# Side-chain edits in a minibinder against a Coriobacteriia molybdopterin-binding protein

A loop phenylalanine, met by both a strand and a helix of the starting binder, was the most distinctive residue of this site on a molybdopterin-binding protein from Coriobacteriia.

Target sequence: MIPPVQGAAGQVLHLKGTAYDFGHRIAAIQFSLDEGEHWTTRPTEGTSDYQNVVWTLDFTPPRAGTYRMHVRSVNERGEASPQPALVEFDIR

Starting 64-residue minibinder: GEDVEGYEPIAIDPNPDDPDSVVITFRNKDGEEKTRTYPKSDIEKLREKYPEFAHSVRIEPEPQ

Modelled complex:
């Protein structure tokens, strides 16, 4: 886990990270702001089966408050990383 | 040596000399790198032996 990200409503916040599933290419990064009820998908283009993929995500919080985001990786078979990552945002 | 204790996998690449194998690059905390060649048939065993090879996602802290 990382420390909460500090920001302001309307500010574009830039996240990045890595993902891998050796033997299967990473096809997408997904994120949820509602504890995994709904996921938004960001495809990862041009990845290969044996790659540690660098990914980025831009998030613009609409209102002040605390946000909890879960991030997971999805391989070409539609399988998600079993341990999603968690980041919190403290937005003024 | 062949010992990768204290190293993490950072890359897997096709082996240009043998399409049935892959080359894994490892890096330790000091930035030293080693490579090891594995048959593709060993990947499932490597995932069982090294939990860090399981399907994984990480968020990096802000660079500043």
């Amino acid at each position: 886990m990382i420390p909460p990200v500090q920001g302001a409503a309307g500010q574009v916040l830039h996240l990045k990270g890595t993902a891998y599933d050796f033997g299967h290419r990473i096809a997408a990064i997904q994120f949820s702001l509602d504890e995994g009820e709904h996921w938004t998908t960001r495809p990862t283009e041009g990845t290969s089966d044996y790659q540690n993929v660098v990914w980025t995500l831009d998030f613009t919080p609409p209102r002040a408050g605390t946000y909890r985001m879960h991030v997971r990786s999805v391989n070409e078979r539609g399988e998600a990383s079993p341990q999603p990552a968690l980041v919190e945002f403290d937005i003024r | 040596g062949e010992d990768v204790e204290g190293y993490e996998p950072i890359a897997i690449d096709p082996n240009p000399d043998d399409p049935d194998s892959v080359v894994i690059t490892f890096r330790n905390k000091d930035g030293e790198e080693k490579t090891r060649t594995y048959p593709k048939s060993d990947i499932e065993k490597l995932r069982e032996k090294y939990p860090e090879f399981a399907h994984s996602v990480r968020i990096e802290p802000e660079p500043q």

That phenylalanine, target F22, lay against binder P9, I12, I43 and R47. Nearby, binder residues 56, 58 and 60 paired through their backbones with target Y20, T18 and K16, while binder H55, V57 and I59 set their side chains against the target. All structures and binding effects were computed, and none was tested experimentally. Each mutant was made from the best design so far, called the working design.

1. With P9L+E52P+S56R, predicted binding improved. Binder L9 reached target Y20 and N52 as well as F22, and P52 gained a backbone hydrogen bond to target Y20. Binder R56 paired as the serine had, while H55 lost some contacts. No single edit could be credited, and all three entered the working design.

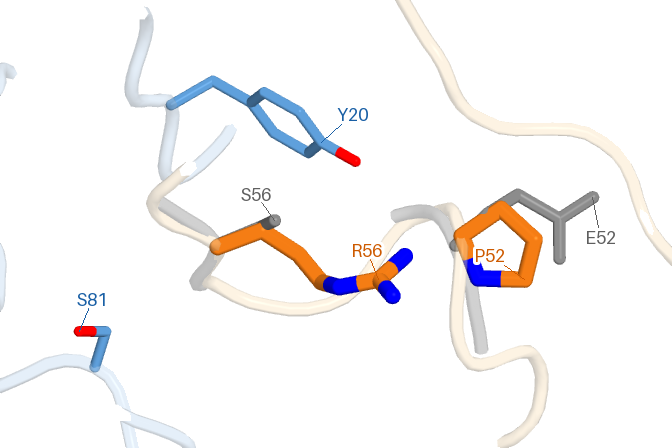
S56R and E52P near target Y20 and S81, with old side chains gray, new ones orange and target residues blue. In every panel, a dashed line is a polar contact in that particular model; the text follows the consensus of the predictions, so the two can differ.

2. When introduced into this binder, L9P+V22I was predicted to impair binding. Binder I22 touched target Y50 as valine had, but proline gave up the leucine's contacts with target Y20, F22 and N52, and binder P52 lost its hydrogen bond. With nothing replacing them here, these losses may explain the decline. The mutant was set aside.

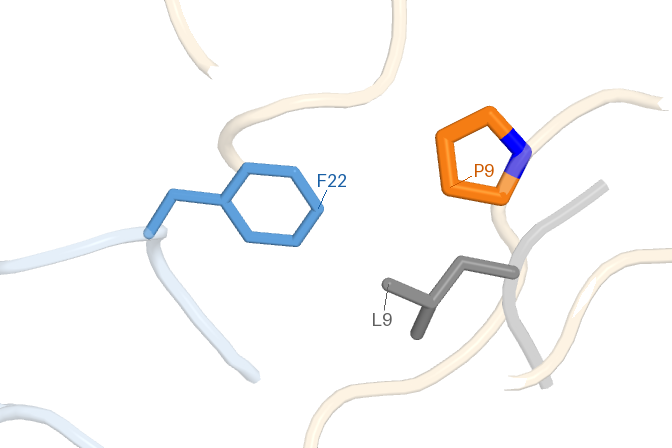
L9P near target F22, with the old binder laid onto the new pose.

3. The computed effect of I10Q+I59Y on binding was negative. Binder Q10 lost a backbone hydrogen bond to target N52. Y59 reached target L15 but left W55, V71 and A85, suggesting that a large, polar-tipped ring fitted this hydrophobic patch less well than isoleucine. Either edit could have been responsible, and neither was kept.

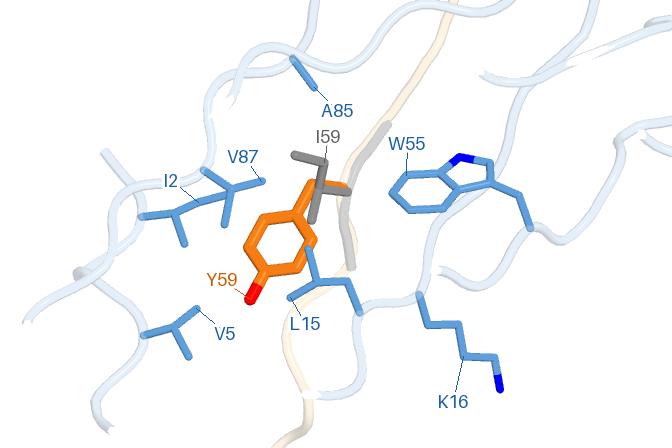
I59Y among target I2, L15, W55, A85 and V87.

4. Judged against the working design, the I12T+F53I mutant's predicted hold on the target was far looser, and it was dropped. No reliable complex emerged. Binder I12 and F53 had both lain against target F22, with I12 also touching target Y50, Q51 and N52, so the smaller replacements may have covered these loops poorly.

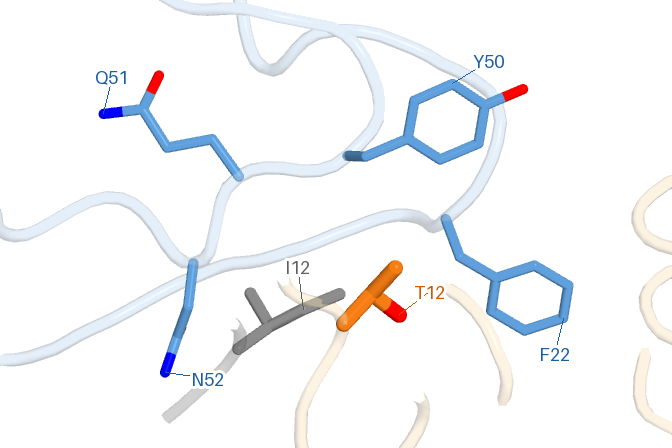
I12T beside target F22, Y50, Q51 and N52.

5. The expected effect of I12M+H55F+R58E was much weaker binding. The mutant could not be placed with confidence and was discarded. Binder H55 had hydrogen-bonded to target D21 and S73, which a phenylalanine side chain cannot do, although altered packing at binder position 12 or the charge reversal at 58 may have contributed.

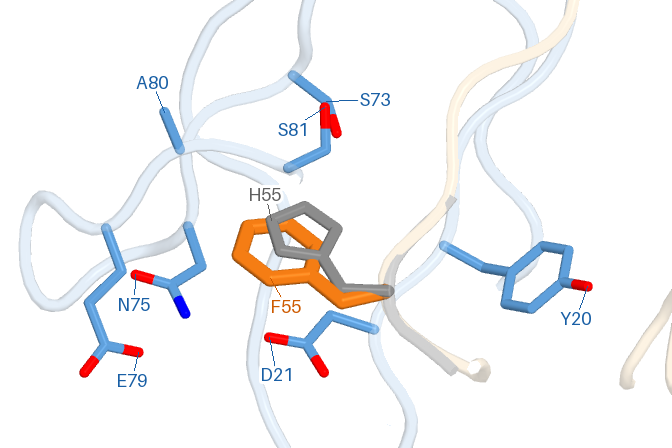
H55F among target D21, S73, N75 and S81.

6. The A54V+I59F+E60S mutant, built from the working design, was modelled as much the weaker binder and was not kept. Its position on the target was uncertain. Binder A54 had only grazed target Y20, and E60 had bonded to target K16 through its backbone, so a poor aromatic fit in the patch occupied by binder I59 was a plausible but unproven cause.

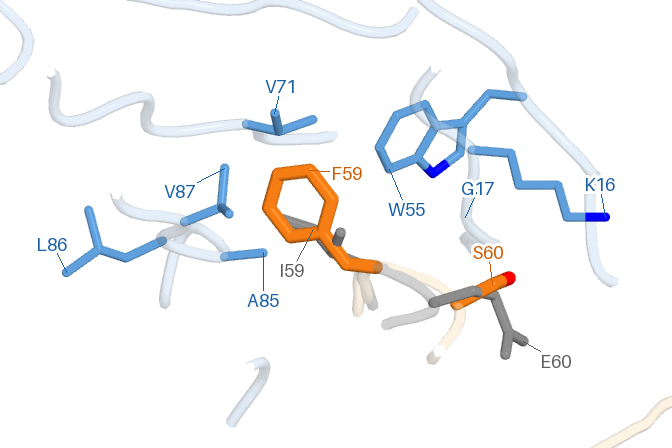
I59F and E60S near target K16, W55, V71 and V87.

7. With R56I+V57L+P61A, predicted binding weakened. Binder I56 preserved the pairing with target Y20, L57 added target I29 to the valine's partners, and A61 settled against target I2. Binder E62 also gained a salt bridge to target K16. These contacts did not explain the decline, and the working design stood.

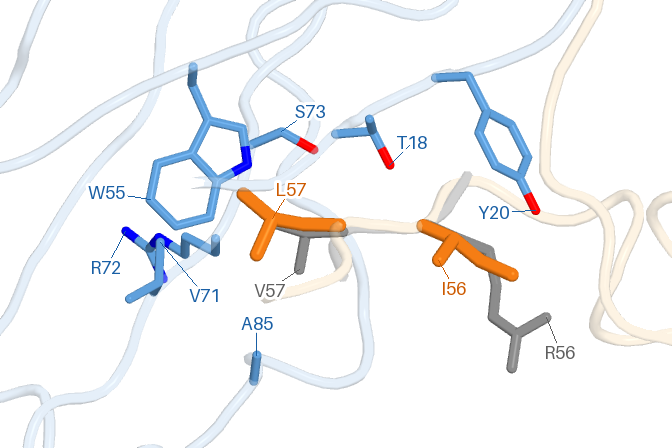
V57L and R56I near target Y20, W55, V71 and S73.

8. Introducing L9Y+P61I impaired modelled binding, and neither edit was retained. Binder Y9 kept target Y20 but lost F22 and N52, while I61 gained target I2 as binder I59 lost it. Reduced cover of the target loops may have outweighed a new salt bridge from binder E62 to target K16.

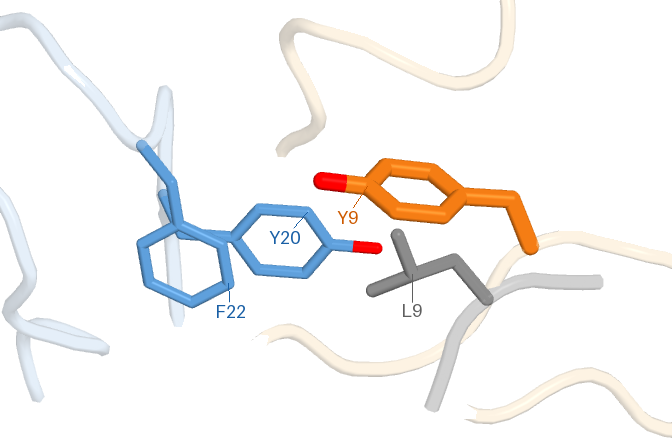
L9Y near target Y20 and F22, with the old binder laid onto the new pose.

9. The predicted effect of P52W+R56V+E60Y on binding was strongly negative. Strand pairing survived, and binder Y60 added packing against target K16 and T18, but W52 lost the proline's backbone hydrogen bond to target Y20. Removing proline may have loosened the binder loop, although that edit was not isolated. The mutant was rejected.

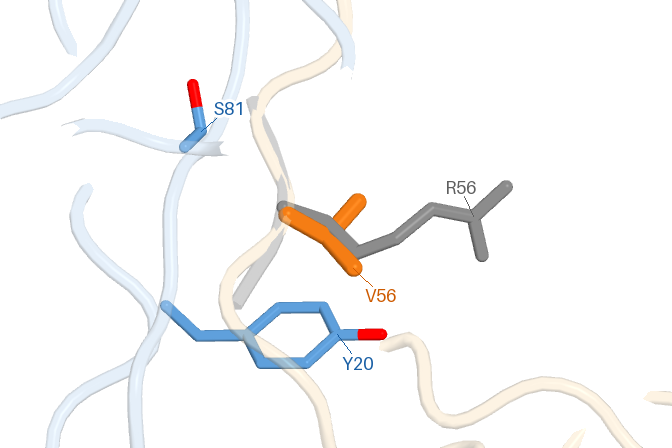
R56V beside target Y20 and S81.

10. Relative to the working design, the A11L+H55Y mutant's computed hold was far looser, and it was abandoned. It yielded no dependable bound structure. Binder A11 had only brushed target N52, whereas H55 had nestled among target D21, S73, V74, A80 and S81, where tyrosine was possibly too bulky.

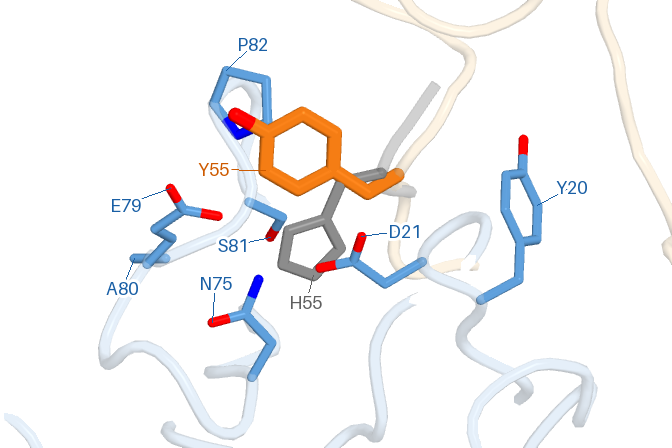
H55Y among target D21, N75, A80 and S81.

11. The expected effect of L9P+P51R was much stronger binding. Binder P9 now touched target F22 and made a backbone hydrogen bond to Y20, whose bond to binder P52 disappeared. Binder I12 paired with the backbone of target N52, and binder L46 reached target F22. Binder R51 made no lasting contact, so the contrast with mutant 2 suggested an indirect effect, perhaps a loop freed to rearrange. Both edits joined the working design.

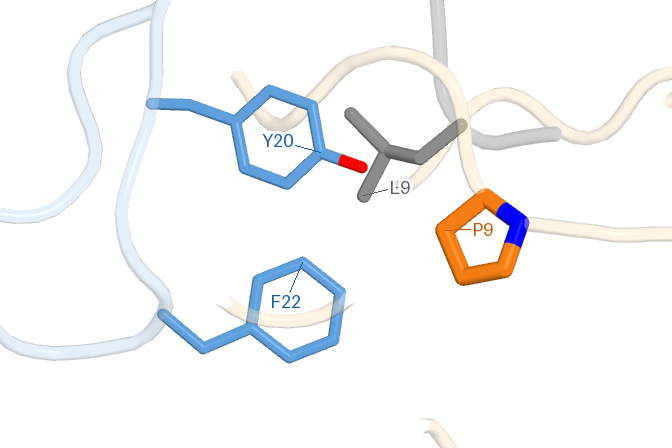
L9P near target Y20 and F22, with the old binder laid onto the new pose.

12. Built from this new working design, A54N+H55W+R56I was predicted to be much the weaker binder and was dropped. No trustworthy placement was found. Binder A54 and R56 had made backbone bonds to target F22 and Y20 on either side of the histidine, and a bulky tryptophan may have disrupted that closely fitted segment.

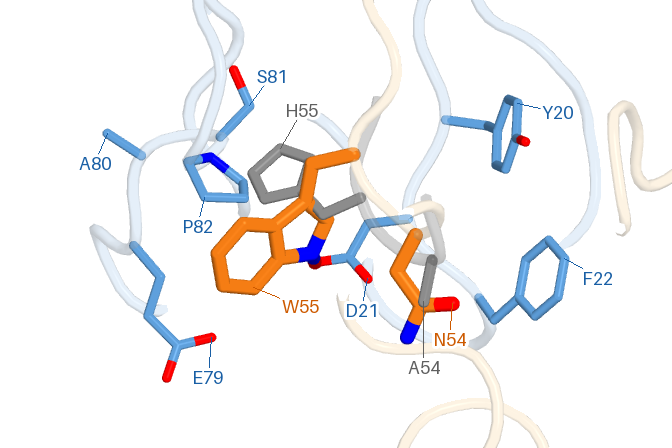
H55W and A54N near target Y20, D21, F22 and S81.

13. With P52K+F53P+R56F, modelled binding weakened sharply, and the bound arrangement became uncertain. Binder P52 had rested on target P82 and Q83, and the backbone of F53 had bonded to target Y20. Moving the rigid proline along by one residue may have distorted this loop. None of the edits was kept.

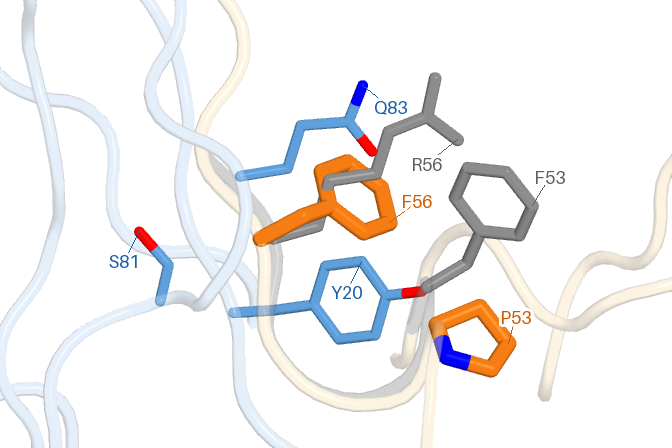
R56F and F53P near target Y20, S81 and Q83.

14. When introduced into the working design, F53E+R56S+V57T had essentially no effect on predicted binding. Binder positions 53 and 56 kept their backbone bonds to target Y20. T57 lost target A19 but hydrogen-bonded to S73 and S81, its hydroxyl perhaps compensating for reduced packing there and at binder H55. The edits were not adopted.

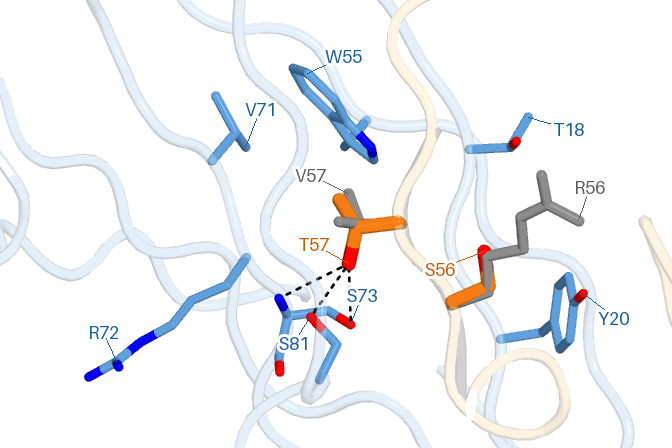
V57T and R56S near target Y20, W55, S73 and S81.

15. The computed effect of D13K+R58Y on binding was strongly negative, and the mutant was discarded. Binder K13 gained a backbone bond to target Y50, and Y58 lay against target Y20. Meanwhile, binder I12 lost target Y20 and binder A11 lost target N52. The new contacts may have displaced more useful ones.

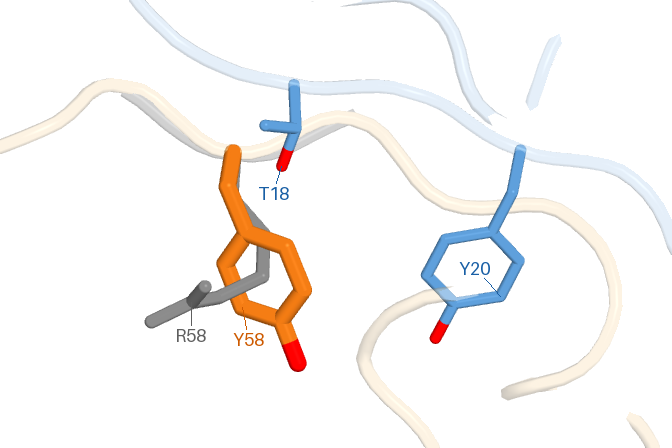
R58Y beside target T18 and Y20.

16. Judged against the working design, the E44P+R56A mutant's predicted hold was neither firmer nor looser. Binder position 44 had no stable target contact before or after, and A56 retained both pairing and packing with target Y20, suggesting that the long arginine side chain was dispensable. The working design was unchanged.

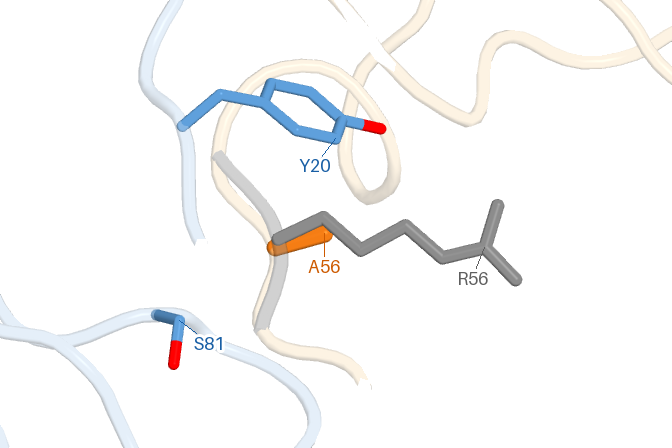
R56A beside target Y20 and S81.

17. The expected effect of V22I+R58I was stronger binding, and both edits were carried forward. Binder I22 still touched target Y50 and I58 still paired with target T18, while binder R47 lost its contact with target H24 and salt bridge to E79. The contacts did not account for the gain, though isoleucine's preference for strands may have helped.

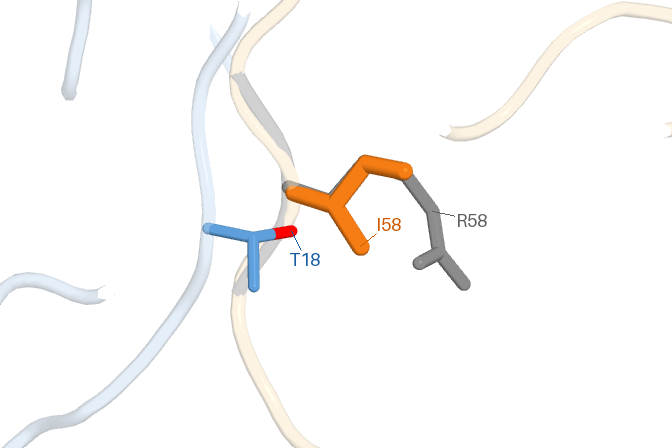
R58I beside target T18.

18. The D13N+H55M+I58Q mutant, built from that design, was modelled as the weaker binder and was not kept. Binder N13 remained peripheral, and Q58 added a hydrogen bond to target T18. M55 filled much of the histidine's site but lost its hydrogen bonds to target D21, S73 and S81, a plausible source of the decline.

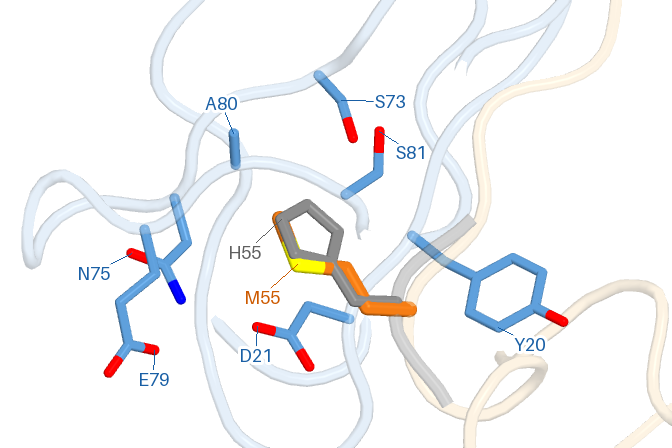
H55M among target D21, S73, N75 and S81.

The best design overall was mutant 17, which differed from the start by V22I+P51R+E52P+S56R+R58I. It was predicted to bind far better than the starting design, with a confidently modelled interface.

Final sequence: GEDVEGYEPIAIDPNPDDPDSIVITFRNKDGEEKTRTYPKSDIEKLREKYRPFAHRVIIEPEPQ

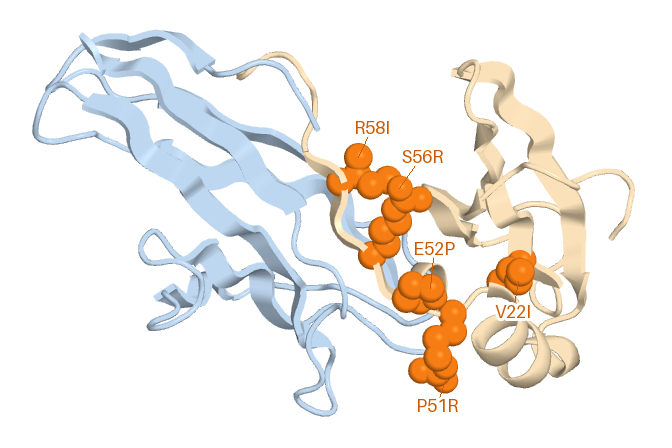
The final complex, with the target pale blue, the binder pale orange and side chains that differ from the start as orange spheres.

The predictions favored a binder strand paired with target K16, T18 and Y20, carrying histidine at 55 to hydrogen-bond with target D21 and S73. Toward target W55 and V71, they favored compact, branched binder side chains: valine or threonine at 57 and isoleucine at 59. Binder position 56 accepted arginine, serine or alanine, and the best design had isoleucine at 58. Target F22 and Y50 were covered by hydrophobic binder residues, including I12, I22, I43 and L46, with binder R47 bridging to target D21. Binder P9 was favored in combination with R51 and P52.

Although edits were never tested singly, the predictions argued against replacing binder H55, placing aromatic rings at binder positions 58 or 59, and disturbing binder I12 or P52. Additional contacts alone were a poor guide to predicted binding.